Substitutions in a nanobody designed against staphylococcal SsaA2

The starting design is a 116-residue nanobody modelled against the peptidase C51 domain of Staphylococcus aureus secretory antigen SsaA2, where it lies across strands and reaches a neighbouring helix. All structures and binding outcomes here are computed predictions, not measurements.

Target sequence: MAPSSNGRSISSGYTSGRNLYTSGQCTYYVFDRVGGKIGSTWGNASNWANAAARAGYTVNNTPKAGAIMQTTQGAYGHVAYVESVNSNGSVRVSEMNYGYGPGVVTSRTISASQAAGYNFIH

Starting design: QLQLVESGGGLVQAGGSLRLSCTASGSLAIAGWFRQGPGKEREFVAYISWSDGYTYYADSVKGRFTISRDNAKNTLYLQMNSLKSEDTAVYYCAAQPAEEDSKIVWGKGTRVTVSS

Computed backbone of the complex, before any changes:
Amino acid sequence: MAPSSNGRSISSGYTSGRNLYTSGQCTYYVFDRVGGKIGSTWGNASNWANAAARAGYTVNNTPKAGAIMQTTQGAYGHVAYVESVNSNGSVRVSEMNYGYGPGVVTSRTISASQAAGYNFIH
Amino acid sequence: QLQLVESGGGLVQAGGSLRLSCTASGSLAIAGWFRQGPGKEREFVAYISWSDGYTYYADSVKGRFTISRDNAKNTLYLQMNSLKSEDTAVYYCAAQPAEEDSKIVWGKGTRVTVSS
Repeated sequence: MAPSSNGRSISSGYTSGRNLYTSGQCTYYVFDRVGGKIGSTWGNASNWANAAARAGYTVNNTPKAGAIMQTTQGAYGHVAYVESVNSNGSVRVSEMNYGYGPGVVTSRTISASQAAGYNFIH
Repeated sequence: QLQLVESGGGLVQAGGSLRLSCTASGSLAIAGWFRQGPGKEREFVAYISWSDGYTYYADSVKGRFTISRDNAKNTLYLQMNSLKSEDTAVYYCAAQPAEEDSKIVWGKGTRVTVSS
């Protein structure tokens, strides 16, 4: 197969088509928020870092606006969209179904030390 | 403290249109509309990201409602077209501040009644 050069990127990627994630869930929101420029069959949020890496996306522990924050914590993991990164390293994210129920989008600020423990898909 | 003031509610015939406004007293990260119909729990309607204008809608209102913002007036709008009796509710503006923790701040609500 052609080496993708790992050139896939949320900011310049191609759309994957329909949003196949479950409506109201964090994965559905993030797929939509990034314009569908990620895989539509990456499964539960806990699998997204591994699936993204296999698909040629960069996955690391460095937050950046437009990236996906991902954790395997909890039964199914969680994903959120990085809205901004502050000069002190804290990260503002937006997400669906984080404590407010399915379909509800909220934002929170993640400290720099907490952010270091999460995966970021670029 | 962030304050949100809704306006624009009223009585409207089914099939009609109405525009709600919500003026905020401070900087916003995200903003949206929720509604609570008679005997129902509060439900999500629409959301907008203040920074880039990304919008997201509940399935029940897609194609009929449009959320928008006016940064100069620090005002959120909800244009509601093709109104149905099931859209009858108190509509609440909700937002999260750009520079504070993640708490949602709620307005006091504006009533929309859609008559058949």

Numbering runs sequentially along each chain and follows no antibody scheme. The binder's Ile30, Phe34, Gln96, Ser102 and Ile104 cover the target from Val104 to Arg108. Binder Tyr47, Asp52, Tyr54 and Tyr56 meet the target helix bearing Tyr28, Tyr29, Asp32 and Arg33. Every substitution is in the binder, and each variant is compared with the working design, the best so far, which is initially the starting sequence.

Tyr47 hydrogen-bonds to target Tyr29 and rests on Val105, while Ile104 touches target Tyr100 and Thr106. Do Tyr47 to Leu and Ile104 to Leu leave binding better or worse?

Prediction: Neither; binding looks about equal, and the pair is not carried forward. The leucines keep those nonpolar contacts but lose the hydrogen bond, which suggests that the bond is dispensable.

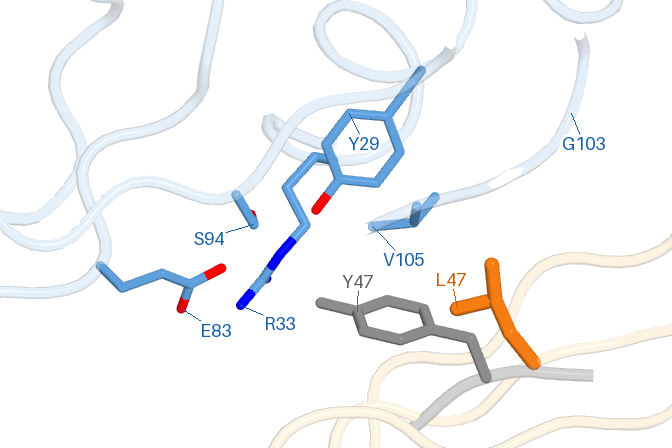
Tyr47 to Leu, with the old side chain gray, the new one orange, and target residues including Tyr29 and Val105 blue. Dashes in these pictures mark polar contacts in a single prediction; a bond that most other predictions lack is treated as absent in the text.

Ala29 only grazes target Arg92. Does Ala29 to Gly favour or disfavour binding?

Prediction: It disfavours binding. Glycine has no lasting contact, and binder Ile30 slips off target Val105. Added loop flexibility may be the cost.

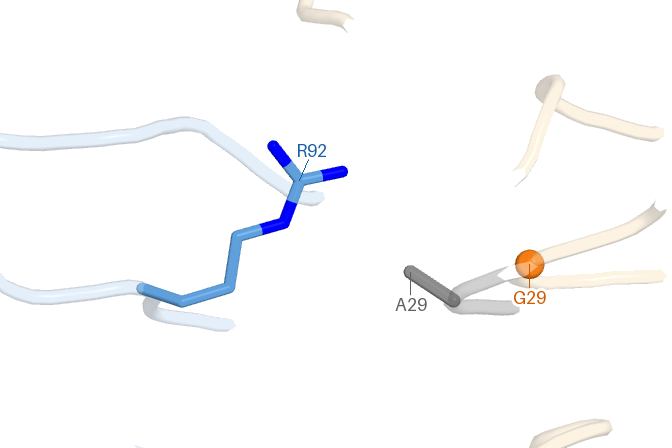
Ala29 to Gly beside target Arg92.

Ser49 lies just within reach of target Arg33 and Glu83. Is the Ser49 to Arg variant an improvement?

Prediction: No, it is a large step backward. The binder cannot be placed reliably, so there are no contacts to read. A long, positive side chain may be repelled by target Arg33.

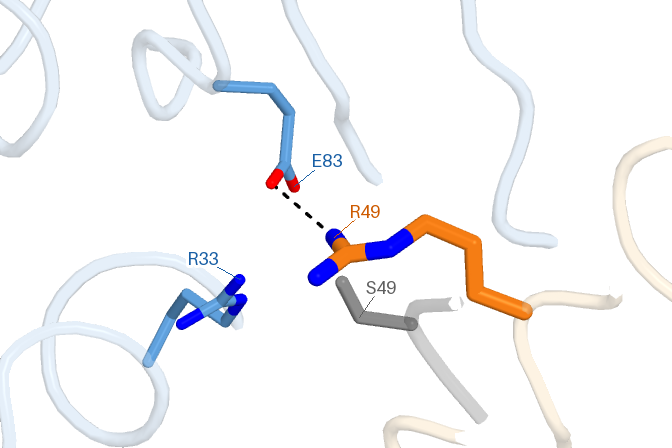
Ser49 to Arg with target Arg33 and Glu83.

Gln96 lies against target Thr106 and Ser107, hydrogen-bonding to the latter's backbone. Would you keep Gln96 to His or drop it?

Prediction: Either way; binding hardly shifts, and Gln96 stays. Histidine preserves the bond and packing at target Ser107, apparently doing much the same job.

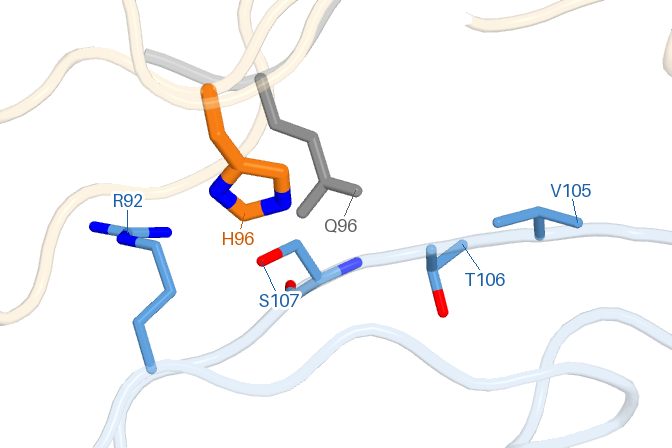
Gln96 to His with target Thr106 and Ser107.

Tyr47 contacts target Tyr29 and Val105, and Gln96 contacts target Thr106 and Ser107. Is binding better or worse with Tyr47 to Ala plus Gln96 to His?

Prediction: Worse. Alanine still touches target Val105, and histidine retains the glutamine's contacts. Since histidine alone is neutral, alanine is the likely cause. Leucine also lacks the hydroxyl yet is tolerated, so position 47 probably needs bulk.

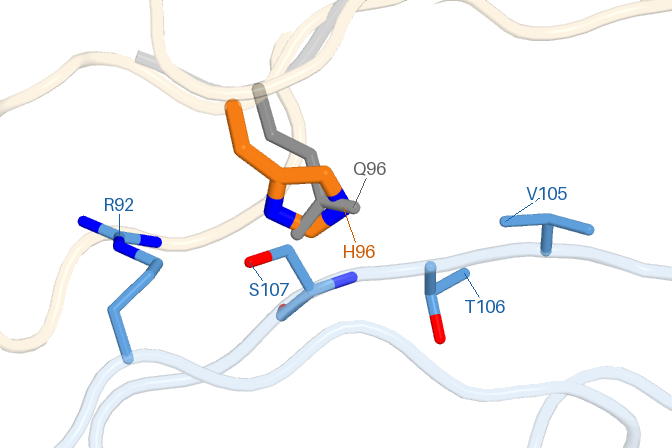
Gln96 to His in the paired variant, with target Val105, Thr106 and Ser107.

Ala29 brushes target Arg92, and Ser102 rests against target Arg108. Do Ala29 to Gln and Ser102 to Tyr together favour or disfavour binding?

Prediction: They strongly disfavour it, and no dependable binding arrangement emerges. Either larger side chain might crowd the interface, but their effects cannot be separated.

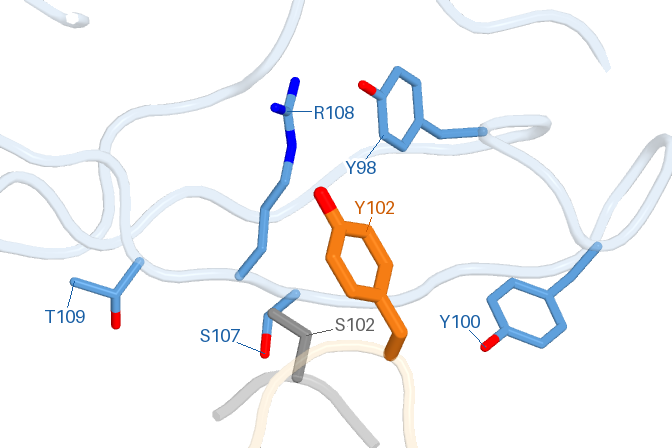
Ser102 to Tyr with target Tyr98, Tyr100 and Arg108.

The backbone of Pro97 hydrogen-bonds to target Arg92, and Ile104 sits against target Tyr100 and Thr106. Is Pro97 to Ser with Ile104 to Met an improvement?

Prediction: No, it is on par and is set aside. Both new residues make only glancing contact. A new hydrogen bond from binder Glu100 to target Ser90 may compensate.

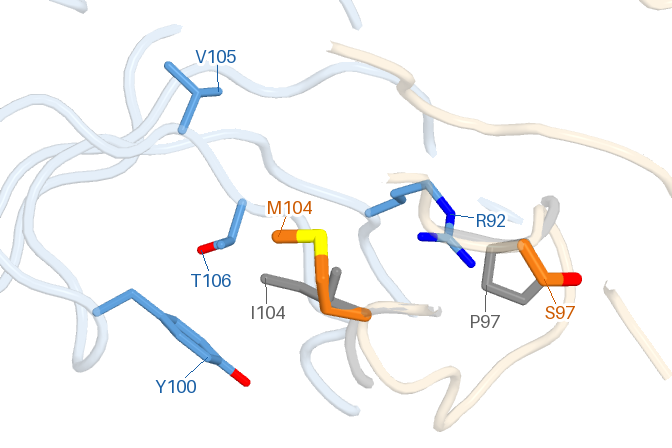
Pro97 to Ser and Ile104 to Met with target Arg92, Tyr100, Val105 and Thr106.

Tyr56 leans on target Tyr28 and Met96, and Ile104 on target Tyr100 and Thr106. Would you keep or drop Tyr56 to Trp with Ile104 to Leu?

Prediction: Drop it; binding suffers greatly, and the binder's placement becomes uncertain. Leu104 is tolerated in an earlier pair, so suspicion falls on the bulkier tryptophan, although it is not tested alone.

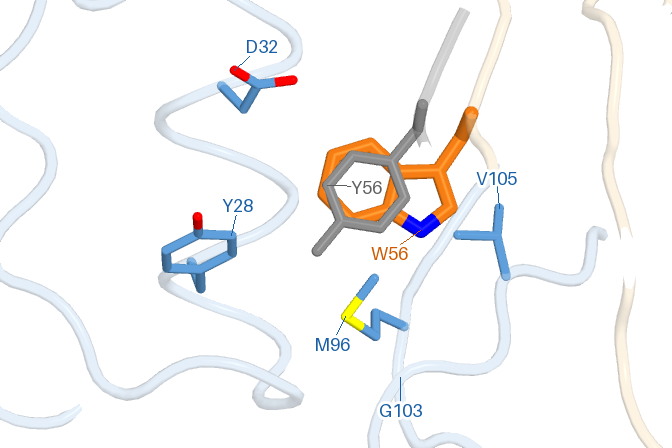
Tyr56 to Trp with target Tyr28, Asp32 and Met96.

Tyr54 hydrogen-bonds to target Asp32 and lies against both Asp32 and Arg33. Does Tyr54 to Gln leave binding better or worse?

Prediction: Far worse, with no trustworthy model of the complex. Glutamine can form hydrogen bonds but lacks an aromatic face to lay against arginine, which may be the important loss.

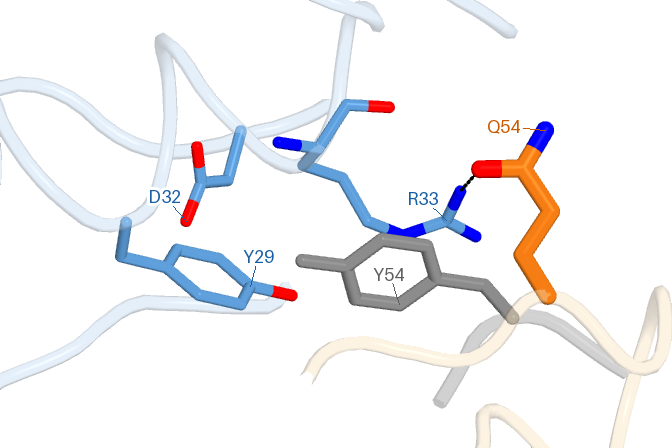
Tyr54 to Gln with target Tyr29, Asp32 and Arg33.

Ser102 touches target Arg108. Does Ser102 to Glu favour or disfavour binding?

Prediction: It does neither, and serine remains. Despite its opposite charge, glutamate forms no steady contact with the arginine or any other target residue, perhaps because it stays in water.

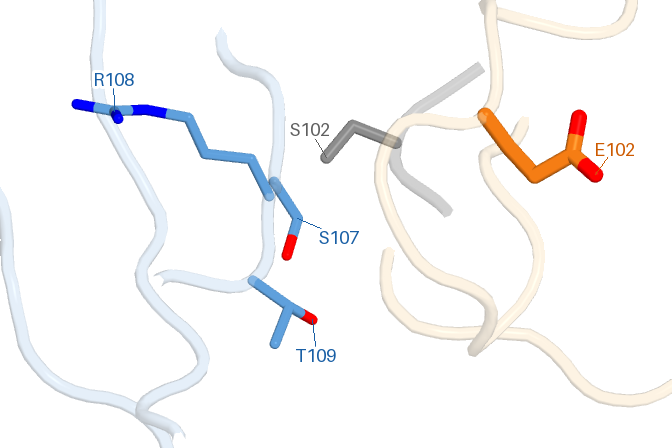
Ser102 to Glu with target Ser107, Arg108 and Thr109.

Ala29 skims target Arg92, while Tyr54 engages target Asp32 and Arg33. Is Ala29 to Lys with Tyr54 to Trp an improvement?

Prediction: No, it is on par and is not adopted. The binder shifts, with lysine grazing target Ser107 and tryptophan lying against target Tyr29 and Arg33. The bond to target Asp32 disappears, suggesting that a ring matters more than a hydroxyl at position 54.

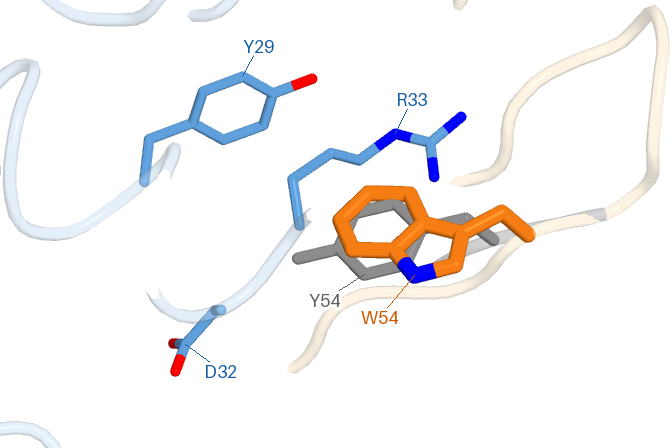
Tyr54 to Trp with target Tyr29, Asp32 and Arg33.

Ser102 still sits against target Arg108. Would you keep Ser102 to Gln or drop it?

Prediction: Either way; binding is about level, so the working design stands. Glutamine packs against target Arg108 and Thr109 and hydrogen-bonds to their backbones. Losses elsewhere, including binder Ile104 leaving target Thr106, may cancel the gain.

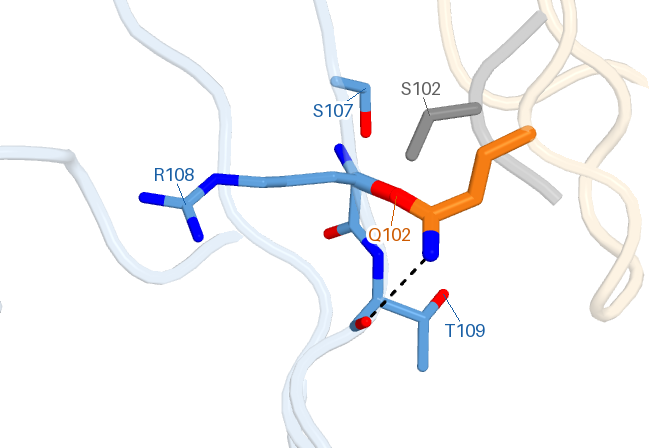
Ser102 to Gln with target Ser107, Arg108 and Thr109.

Ser49 has only faint contact with target Arg33 and Glu83. Does Ser49 to Tyr leave binding better or worse?

Prediction: Neither, and serine is retained. Tyrosine hydrogen-bonds to target Tyr29 and Ser94 and presses against Arg33, but the binder moves and its Tyr47 loses the bond to target Tyr29. One set of contacts seems to replace another.

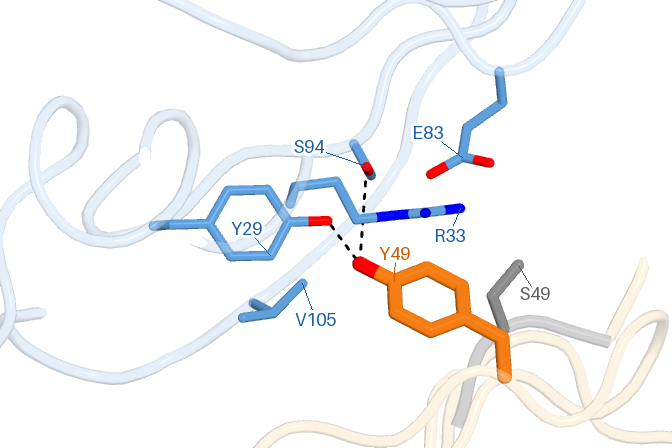
Ser49 to Tyr with target Tyr29, Arg33 and Ser94.

Ser49 grazes target Arg33 and Glu83, and the Pro97 backbone bonds to target Arg92. Do Ser49 to Gly and Pro97 to Met favour or disfavour binding?

Prediction: They do neither and are left behind. Neither new residue holds a contact, and binder Asp52 loses its salt bridge to target Arg33. New packing by binder Tyr47 and Tyr56 against target Tyr29 may help offset this.

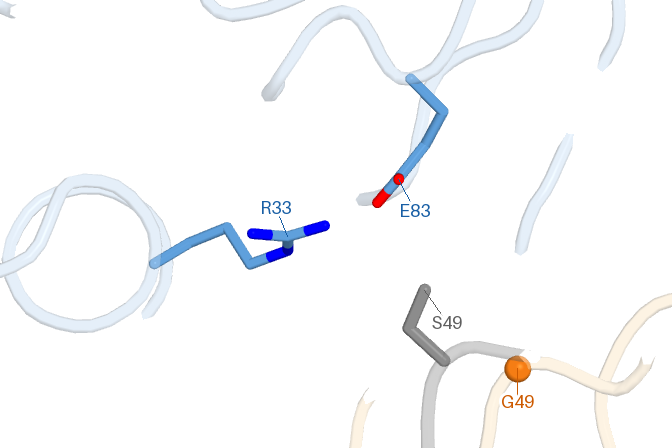
Ser49 to Gly with target Arg33 and Glu83.

Tyr54 bonds to target Asp32 and lies against Arg33, whereas Lys103 has no stable target contact. Is Tyr54 to Phe with Lys103 to Pro an improvement?

Prediction: Yes, and it becomes the working design. Phenylalanine keeps a ring against target Arg33, proline makes no steady contact, and binder Phe44 now meets target Val104 and Val105. The ring may suffice while proline stiffens its loop, but neither substitution can be credited alone.

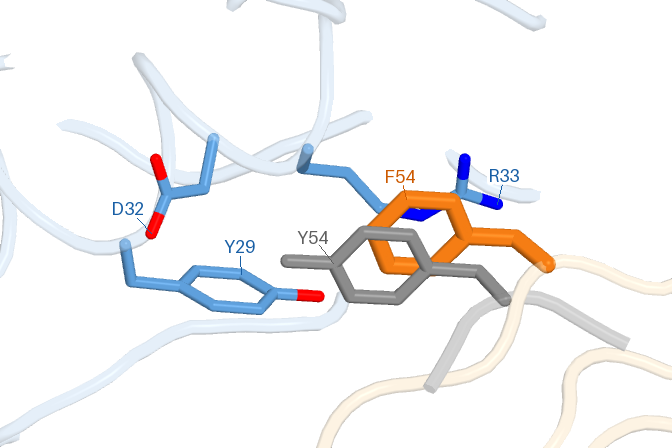
Tyr54 to Phe with target Tyr29, Asp32 and Arg33.

In this working design, Ile30 lies against target Glu83 and Arg92, and Asp101 hydrogen-bonds to target Asn88 and Ser90. Would you keep or drop Ile30 to Asp with Asp101 to Asn?

Prediction: Keep it; binding improves, and both join the working design. Asp30 forms a salt bridge with target Arg92 and a hydrogen bond with Ser107, although it sits near the like-charged target Glu83. Asn101 bonds backbone to backbone with target Thr109. Aspartate plausibly suits this polar patch better than isoleucine, but the gain belongs to the pair.

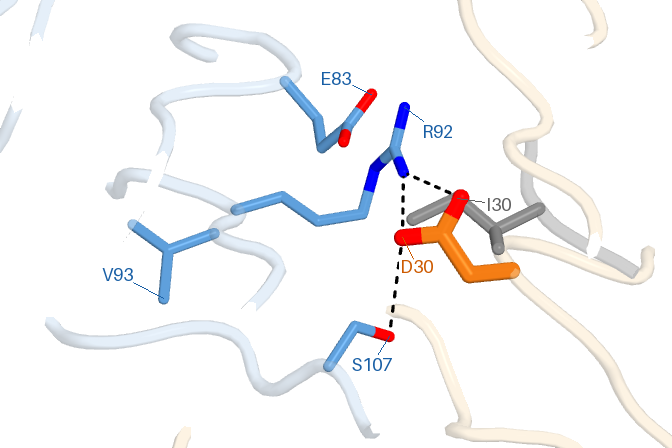
Ile30 to Asp with target Glu83, Arg92 and Ser107.

Ser49 now hydrogen-bonds to both target Arg33 and Glu83. Does Ser49 to Asn leave binding better or worse?

Prediction: Far worse, so serine stays. Asparagine keeps only the bond to target Glu83, and binder Phe34 loses contact with target Val104. Glycine and tyrosine are tolerated before serine bridges these two residues, so its fit may matter particularly in the present arrangement.

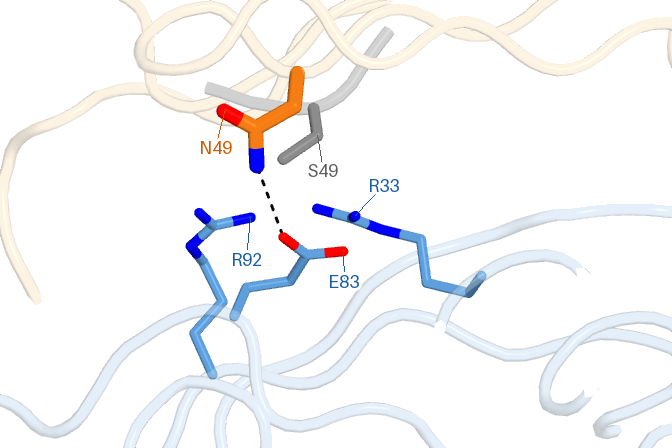
Ser49 to Asn with target Arg33, Glu83 and Arg92.

Ser51 hydrogen-bonds to target Arg92 and to the side chain and backbone of target Glu83. Does Ser51 to Asn favour or disfavour binding?

Prediction: It favours binding and is carried forward. Asparagine gives up those bonds and merely brushes target Arg33, Glu83 and Arg92, so the contacts do not explain the gain.

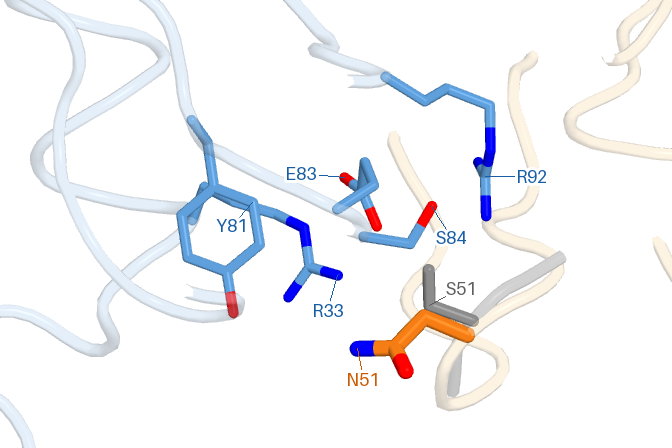
Ser51 to Asn with target Arg33, Glu83 and Arg92.

This last variant is the best overall, with a confidently modelled interface and far better predicted binding than the start. It carries Ile30 to Asp, Ser51 to Asn, Tyr54 to Phe, Asp101 to Asn and Lys103 to Pro.

Final design: QLQLVESGGGLVQAGGSLRLSCTASGSLADAGWFRQGPGKEREFVAYISWNDGFTYYADSVKGRFTISRDNAKNTLYLQMNSLKSEDTAVYYCAAQPAEENSPIVWGKGTRVTVSS

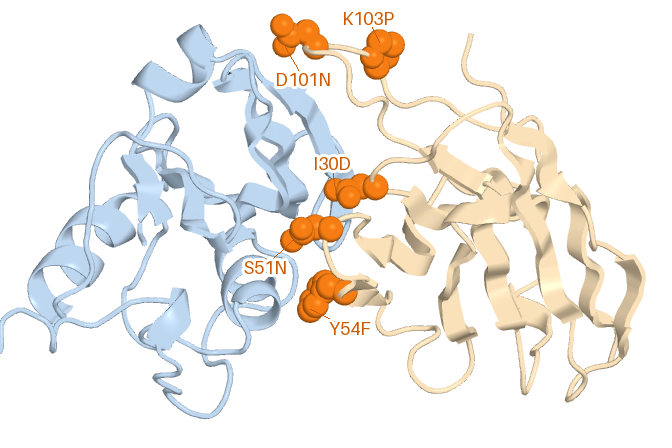
The final complex, with the target pale blue, the binder pale orange and side chains that differ from the start as orange spheres.

The predictions favour a binder that covers the target's nonpolar surface with substantial side chains. Binder Phe34, Phe44 and Tyr47 cover target Val104 and Val105, Tyr56 lies against target Tyr29 and Met96, and Ile104 meets target Tyr100 and Thr106. Position 54 appears to need an aromatic ring against target Arg33, with no hydroxyl required.

Around the target's charged patch, they favour short polar side chains: Asp30 pairing with target Arg92, Asp52 pairing with target Arg33, Ser49 bridging target Arg33 and Glu83, and Asn51 nearby. Binder Ala98 and Asn101 add backbone bonds to target Thr109, though Asn101, like Asp30, Phe54 and Pro103, is supported only as part of a pair.

The predictions argue against glycine at binder position 29, alanine at 47, arginine or asparagine at 49, and glutamine at 54. They also disfavour Trp56 with Leu104, and Gln29 with Tyr102. Extra hydrogen bonds alone are a poor guide, since a new contact here often comes with the loss of another.